Target, a putative toxin-antitoxin system toxin component of the PIN family, from the Microgenomates group: MPSLKIFLDASVVLAGLASSTGGSRKILAAARDNKIKLLTTPFIIQEVVNHLQKLDIEPSQLETLLSRKTIHLMANPHEKIIEKFSKTSSDPNDAHVLAGASLSGAIALISLDKKHLLTPKVRKTLKPMLVKSPQRILEVGQKVKLTSTSAKC

Starting nanobody binder, numbered sequentially along the chain: DVQLVESGGGLVQPGGSLRLSCAASGFISSDDSMGWFRQAPGKEREFIGAILWGLGITFYAISEKGRFTISRDNSKNTLYLQMNSLRPEDTAVYYCAKRPTFFNLSAENWDYWGQGTLVTVSS

Modelled complex:
């Protein structure tokens, strides 16, 4: 029953709600099928909520993800931990994301934010956690499965 | 089975501030949404914003972003609306509401309502 844990930011939630295709949608489907465990925080869900109206996304779609446990909520990181990351990262607005990811026990933080999260600085800060797009995480998973299957055969 | 009572309305000058309270009698579940609507004379009831009671996640109508703040005090079973930089067009009866699930922008999807409190913004 234990699945690999993946921490996601608001961009992935919004992209998965906005489109029936793409890497973010596939990540949500994998979680719905219990193949992975998706984690996020109430701070990140607040960011999602702030964008629903302008993206024409019905709040009930987000409610469905949370009520069905497609996405699991962990506690928000404490302010002192957030402050630690605001001092070590280049963008203090992302500090709560980094803090949440670091406390989640996830193997990866996934994001579509190429400017602020998919950066060498964030990857260095969160090592050994992977920091990848949804599509890149899916490609890594496929590569690992293919390598493992070939070795057995 | 829950009663909602708004208070804090009154007369205020443009640019002023008011804090509205909504006291709930009865149980508020962590999964409940509570929110604020307003109704100006001759207009339909307009969604202002809401809070998910347990998580504290807030949602605001785009037009109200930045001037109004929703909060709650779980120990007092009370919802608040802080209104700043008030304008004459904010004159309305303000209603507190509750529903047992995620918030919704449409008034007819809310189950419990208070009686309303009048806010008048006039110079």
């Amino acid at each position: 029953m234990p699945s690999l844990k993946i921490f996601l930011d608001a961009s992935v939630v919004l992209a998965g709600l906005a489109s029936s295709t793409g890497g973010s949608r596939k990540i949500l489907a994998a979680a719905r099928d219990n193949k992975i465990k998706l984690l996020t925080t109430p701070f990140i869900i607040q960011e999602v909520v702030n964008h629903l109206q302008k993206l024409d996304i019905e709040p009930s779609q987000l409610e469905t993800l949370l009520s069905r446990k497609t996405i699991h909520l962990m506690a928000n990181p404490h302010e002192k931990i957030i402050e630690k990351f605001s001092k070590t990262s280049s963008d203090p607005n992302d500090a709560h994301v980094l803090a949440g990811a670091s406390l989640s026990g996830a193997i990866a933080l996934i994001s579509l934010d190429k400017k602020h999260l998919l950066t060498p600085k964030v990857r260095k800060t969160l090592k050994p956690m992977l920091v990848k797009s949804p599509q890149r995480i899916l490609e890594v998973g496929q590569k690992v499965k293919l390598t493992s299957t070939s070795a057995k055969c | 089975d829950v009663q909602l009572v708004e208070s804090g309305g009154g007369l205020v000058q443009p640019g002023g501030s008011l804090r509205l309270s909504c006291a709930a009698s009865g149980f508020i579940s962590s999964d409940d949404s509570m929110g604020w609507f307003r109704q100006a004379p001759g207009k339909e009831r307009e969604f202002i914003g809401a809070i998910l009671w347990g998580l504290g996640i807030t949602f605001y109508a785009i037009s109200e972003k930045g001037r109004f703040t929703i909060s709650r005090d779980n120990s007092k079973n009370t919802l608040y609306l802080q209104m700043n930089s008030l304008r004459p067009e904010d004159t309305a009866v303000y209603y507190c509401a509750k529903r047992p699930t995620f918030f919704n922008l449409s008034a007819e999807n809310w189950d419990y309502w208070g009686q309303g409190t009048l806010v008048t913004v006039s110079s």

All structures and binding outcomes here are computed predictions, not measurements.

## Mutant 1

Q: How does Thr58Ser + Phe59Val rate as a modification to the binder?

A: Harmful to predicted binding. In CDR2, Thr58 hydrogen-bonds to target Gln46, and Phe59 rests against target Val49 and Gln53. The mutant cannot be placed reliably on the target. Both side chains shrink, which may leave less surface covered, but neither can be blamed alone.

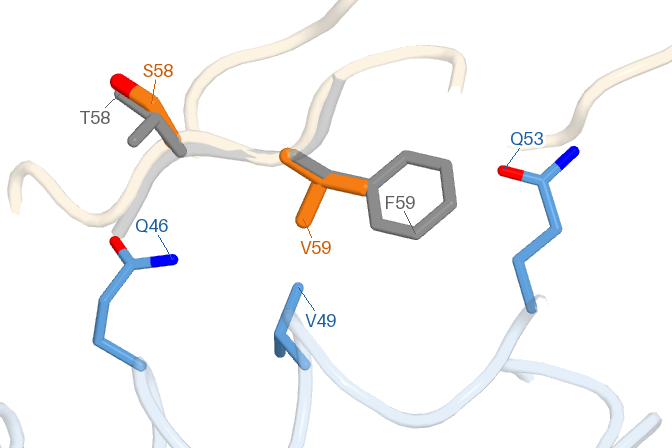
Thr58Ser + Phe59Val overlaid on the earlier pose, with old side chains gray, new ones orange, and target Gln46, Val49 and Gln53 blue. In every panel, a dashed line is a polar contact in that particular model; the description keeps to bonds found in a majority of the models.

## Mutant 2

Q: If Leu55Gly + Phe103Leu were the only difference from the working design, would binding remain the same?

A: No, it is predicted to decrease. Leu55 in CDR2 contacts target Leu73, while Phe103 in CDR3 covers target Val49 and Pro59. Trimming two hydrophobic contacts at once may loosen the fit, though the mutant's placement is too uncertain to tell.

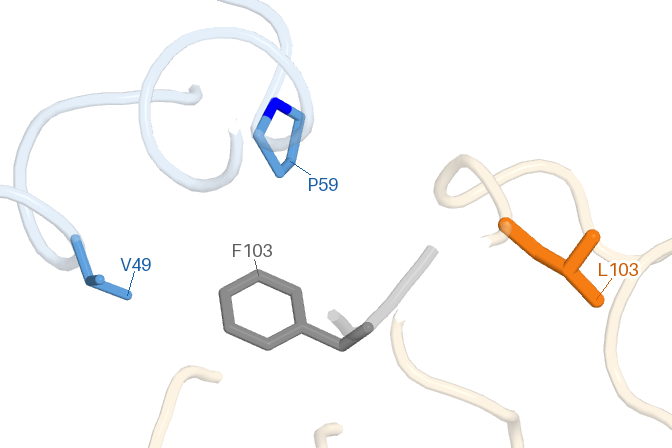
Phe103Leu overlaid on the earlier pose, beside target Val49 and Pro59.

## Mutant 3

Q: How would Leu105Lys change the interaction with the target?

A: It is predicted to strengthen it. Leu105 in CDR3 only grazes target Gln53 and Pro59. Lysine forms a salt bridge with target Asp56 and lies against target Glu58, adding a backbone hydrogen bond there. Matching this acidic loop apparently outweighs the loss of one hydrogen bond from binder Thr58 to target Gln46. Lys105 enters the working design.

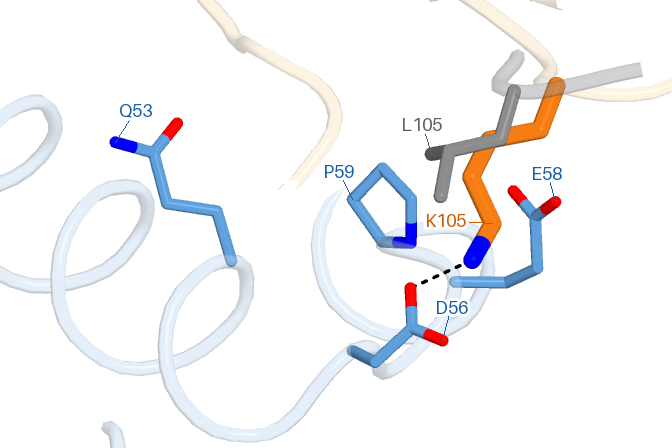
Leu105Lys with target Gln53, Asp56, Glu58 and Pro59.

## Mutant 4

Q: Does Asn104Thr affect how the binder binds the target?

A: It seems to: modelled binding improves. Asparagine merely brushes target Glu58, whereas threonine hydrogen-bonds to it, perhaps because its hydroxyl is better positioned for the carboxylate. Binder Phe59 also reaches target Pro59, although binder Phe102 loses its backbone hydrogen bond to target Glu63. Thr104 is kept.

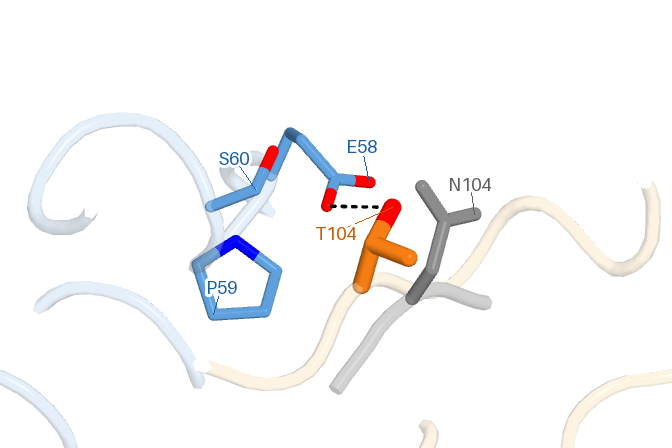
Asn104Thr with target Glu58, Pro59 and Ser60.

## Mutant 5

Q: Any binding benefit from Thr104Leu + Lys105Trp?

A: None. The pair is a large predicted liability and is dropped. Leu104 settles against target Ser60, and Trp105 against target Gln53 and Pro59, but the salt bridge to target Asp56 and the hydrogen bonds to target Glu58 disappear. Hydrophobic bulk seems a poor substitute for polar partners beside these acids.

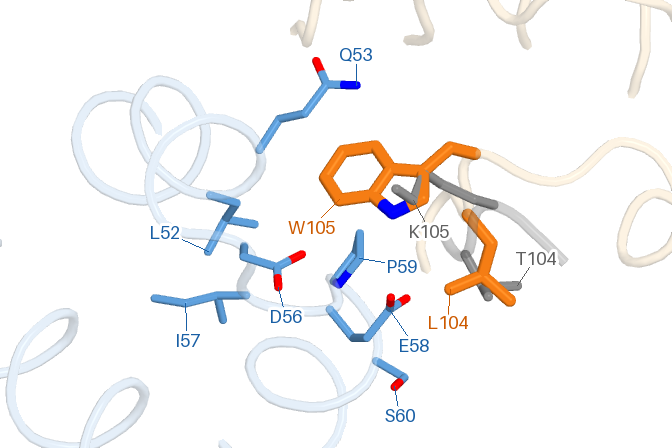
Thr104Leu + Lys105Trp with target Gln53, Asp56, Glu58, Pro59 and Ser60.

## Mutant 6

Q: Up, down, or flat: binding after Ile57Thr + Phe59Ser?

A: Far down in the prediction, so neither is kept. Binder Ile57 sits against target Ile45, Gln46 and Val49, and binder Phe59 against target Val49, Gln53 and Pro59. No dependable pose emerges for the mutant. Small hydroxyl-bearing side chains probably cover this largely nonpolar surface poorly.

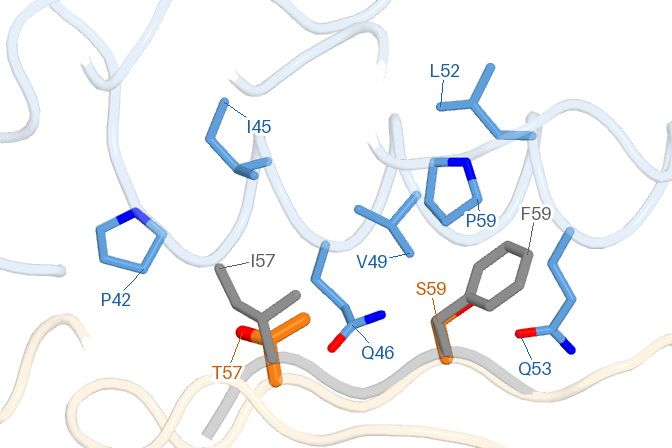
Ile57Thr + Phe59Ser overlaid on the earlier pose, with target Ile45, Gln46, Val49, Gln53 and Pro59.

## Mutant 7

Q: How does Arg99Leu + Thr104Asp rate as a modification?

A: Harmful to computed binding, so the working design stands. Binder position 99 has no stable target contact before or after. Asp104 loses threonine's hydrogen bond to target Glu58, and binder Lys105 loses its salt bridge to target Asp56. Repulsion between aspartate and the acidic loop is plausible, but removing arginine's positive charge could also matter.

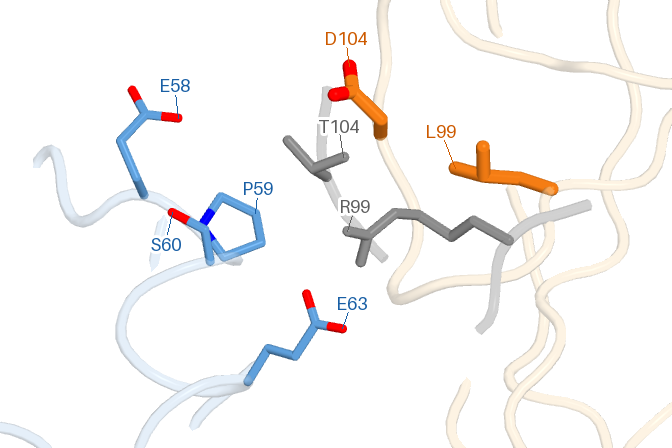
Arg99Leu + Thr104Asp with target Glu58, Pro59, Ser60 and Glu63.

## Mutant 8

Q: If Phe103Leu + Ser106Lys were the only difference from the working design, would binding remain the same?

A: No, it is expected to increase, and both are carried forward. Leu103 gives up phenylalanine's contact with target Val49, keeps target Pro59 and gains a backbone-to-backbone hydrogen bond with target Ser60. Lys106 lightly touches target Glu58, where serine had no lasting contact, and binder Thr101 meets target Glu63. A smaller residue may let the backbones approach, and added positive charge may suit the acidic surface. Phe103Leu also appears in mutant 2, with a different partner and the opposite result, so its own contribution is unresolved.

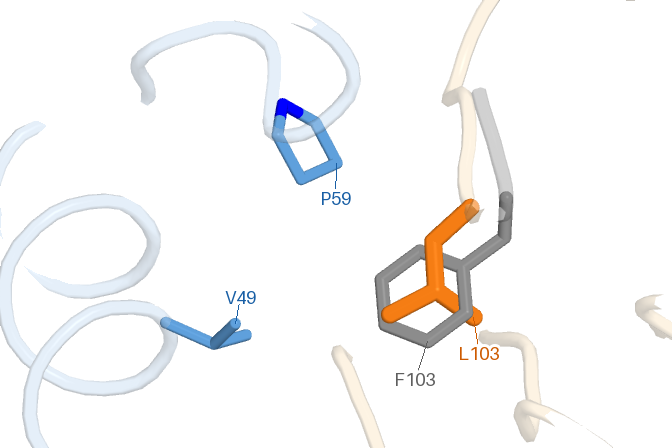
Phe103Leu with target Val49 and Pro59.

## Mutant 9

Q: How would Thr101Gly + Trp110Tyr change the interaction?

A: It would strengthen the modelled interaction, and both join the working design. Gly101 surrenders threonine's hydrogen bond and most of its contact with target Glu63. That glutamate instead gains a salt bridge with binder Arg99 and a backbone hydrogen bond with binder Phe102, which also reaches target Val49. Glycine may give CDR3 room to settle. Binder position 110 has no stable target contact either way, though an indirect effect remains possible.

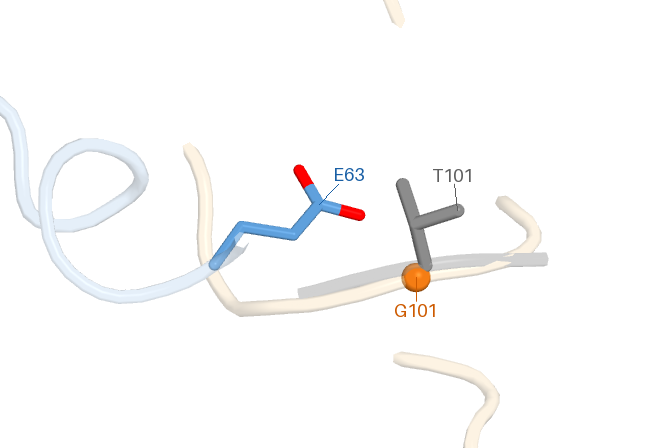
Thr101Gly with target Glu63.

## Mutant 10

Q: Does Phe59Val + Thr104Tyr affect binding?

A: It seems to: predicted binding weakens greatly, and the pair is discarded. Phe59 spans target Val49, Leu52, Gln53 and Pro59, while valine only skims Val49 and Gln53. Tyr104 trades the hydrogen bond to target Glu58 for contact with target Ser60, and binder Arg99 loses its salt bridge. Valine is probably too short and tyrosine too bulky for these contacts.

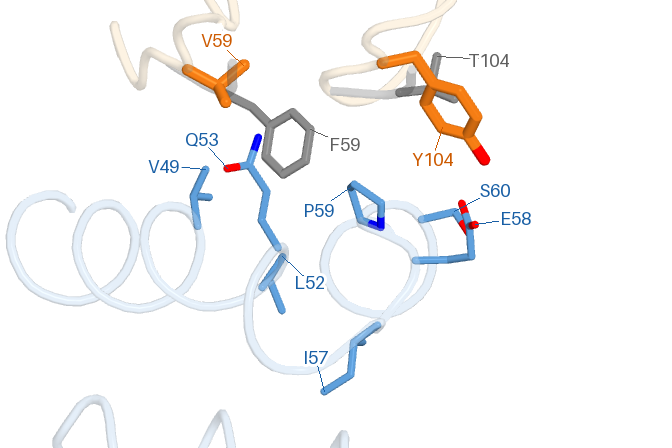
Phe59Val + Thr104Tyr with target Val49, Leu52, Gln53, Glu58, Pro59 and Ser60.

## Mutant 11

Q: Any binding benefit from Thr58Ser + Leu103Trp?

A: None. Predicted binding suffers badly, and neither is kept. Ser58 preserves the backbone hydrogen bond to target Gln46. In the working design Leu103 now touches target Val49 and Pro59. Tryptophan adds target Leu52 but loses the backbone bond with target Ser60. Binder Phe59 loses target Leu52 and Pro59, suggesting that the large ring crowds it out.

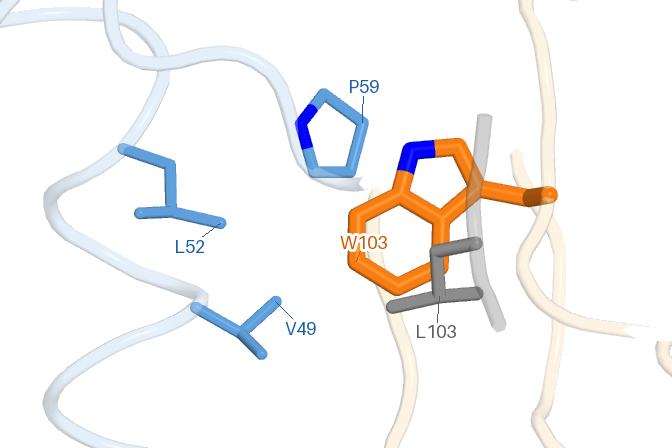
Leu103Trp with target Val49, Leu52 and Pro59.

## Mutant 12

Q: Up, down, or flat: binding after Thr58Asn + Leu103Trp?

A: Sharply down, as computed, so the working design stays. Asn58 also retains the backbone bond to target Gln46. Again Trp103 gains target Leu52 and loses the bond with target Ser60, while binder Phe59 loses the same two contacts. The repetition points toward tryptophan, although it is not tested alone.

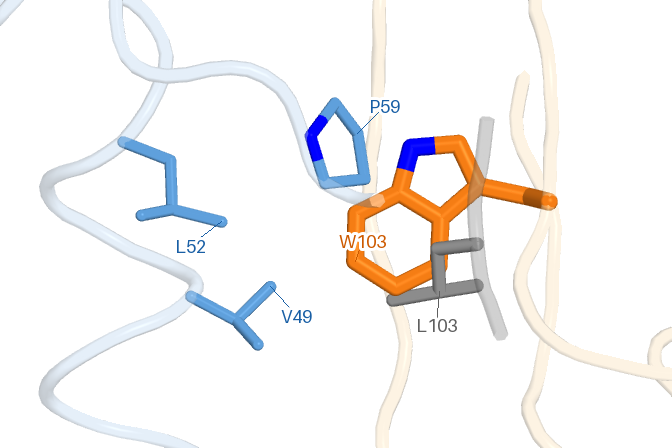
Leu103Trp beside target Val49, Leu52 and Pro59.

## Mutant 13

Q: How does Gly56Thr rate as a modification?

A: Neutral, most likely, for predicted binding. Both residues at this CDR2 position only graze target Gln46, so the added side chain appears to find little to engage. The binder keeps Gly56.

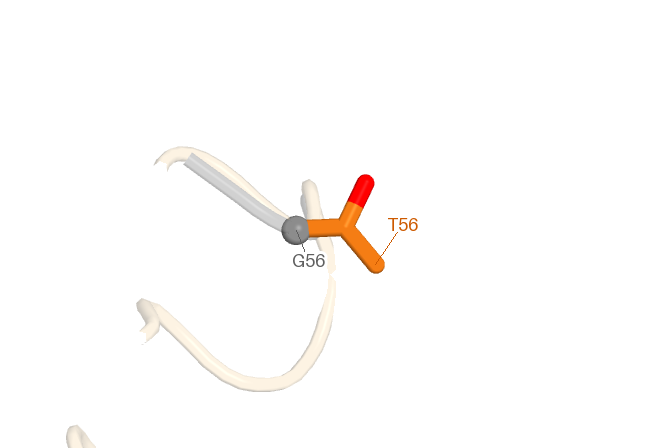
Gly56Thr, with no target residue near enough to be drawn.

## Mutant 14

Q: If Gly54Ser + Thr104Phe were the only difference from the working design, would binding remain the same?

A: No, it is predicted to fall steeply, and neither is adopted. Binder position 54 makes no consistent target contact in either form. Phe104 lies against target Glu58 and Ser60 but lacks a hydroxyl to maintain threonine's hydrogen bond. Binder Arg99 and Phe102 also lose their bonds to target Glu63, suggesting a wider disturbance of CDR3.

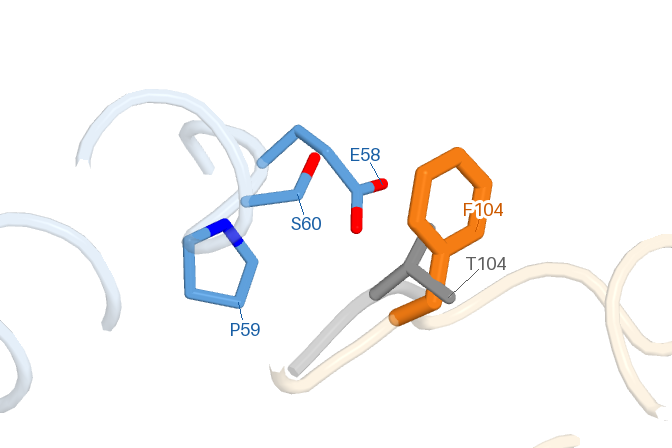
Thr104Phe with target Glu58, Pro59 and Ser60.

## Mutant 15

Q: How would Lys105Asn change the interaction?

A: It would greatly weaken the predicted interaction, so Lys105 stays. Lysine bonds to both the carboxylate and backbone of target Asp56, and makes a backbone hydrogen bond to target Glu58. The shorter, neutral asparagine merely brushes Glu58. Binder Arg99 also loses its salt bridge, Leu103 its backbone bond, and Phe59 its contact with target Leu52. This single replacement suggests that lysine anchors the surrounding interface.

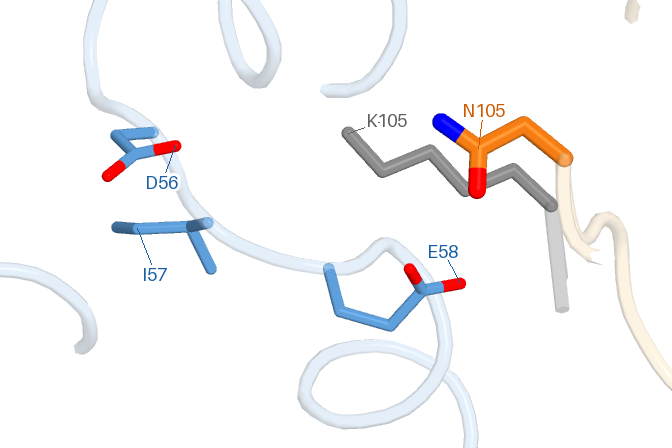
Lys105Asn with target Asp56, Ile57 and Glu58.

## Mutant 16

Q: Does Leu55Val affect binding?

A: It doesn't appear to in the prediction. Both side chains rest on target Pro42, so either seems adequate there. Binder Phe102 gains contact with target Ile45 without evident benefit, and Leu55 remains.

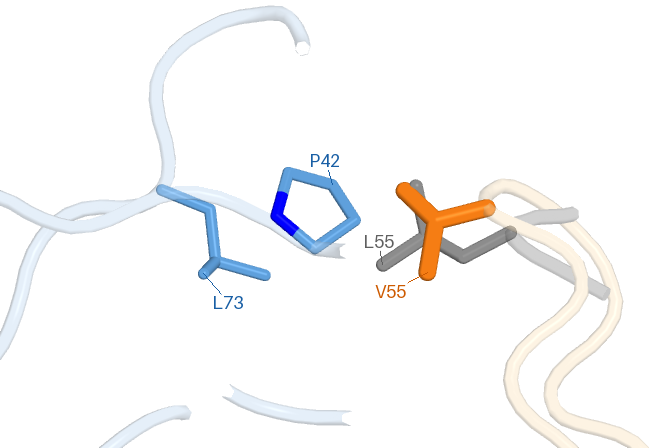
Leu55Val with target Pro42 and Leu73.

## Mutant 17

Q: Any binding benefit from Ile57Trp?

A: None. It is a predicted liability, and the binder keeps Ile57. Tryptophan retains target Ile45 and Gln46 but exchanges target Val49 for Pro42. Its binder neighbours lose contacts: Leu55 with target Pro42, Thr58 its backbone bond to target Gln46, and Phe59 with target Val49. The ring probably leaves CDR2 too little room against the helix.

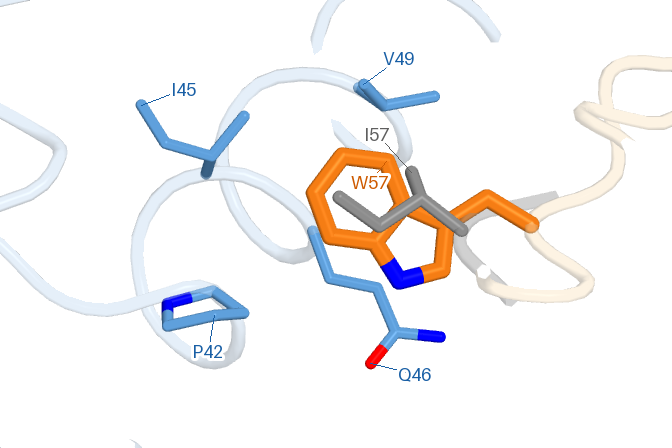
Ile57Trp with target Pro42, Ile45, Gln46 and Val49.

## What this target wants

The best design carries Thr101Gly + Phe103Leu + Asn104Thr + Leu105Lys + Ser106Lys + Trp110Tyr. It has a confidently modelled interface and is predicted to bind far better than the start.

Final sequence: DVQLVESGGGLVQPGGSLRLSCAASGFISSDDSMGWFRQAPGKEREFIGAILWGLGITFYAISEKGRFTISRDNSKNTLYLQMNSLRPEDTAVYYCAKRPGFLTKKAENYDYWGQGTLVTVSS

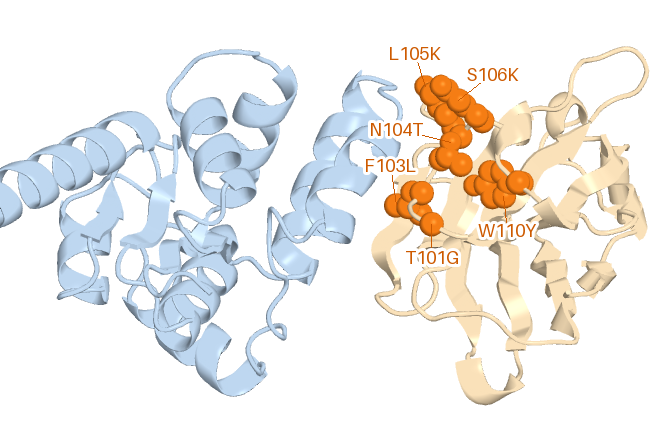
The final complex, with the target pale blue, the binder pale orange, and side chains that differ from the start as orange spheres.

The predictions favor polar partners for the target's acidic loop at Asp56 and Glu58: a long, positive lysine at binder position 105 and a small, hydrogen-bonding threonine at 104. Single replacements support both choices.

Across the target's nonpolar surface around Val49 and Pro59, they favor closely fitted hydrophobic residues: medium-sized aliphatic side chains at binder positions 57 and 103, and phenylalanine at 59. Binder Phe102, never replaced, covers target Val49, Pro59, Leu62, Glu63 and Leu66. Backbone hydrogen bonds link binder Thr58, Tyr60 and Leu103 to target Gln46, Gln53 and Ser60, respectively, while binder Arg99 pairs with target Glu63. Support for binder Gly101, Leu103, Lys106 and Tyr110 comes only from paired replacements.

The predictions tolerate valine at binder position 55 and threonine at 56. They argue against tryptophan at 57 and against giving up Lys105. With less certainty about individual causes, they also disfavor tryptophan at 103, small residues at 59, and bulky or acidic residues at 104.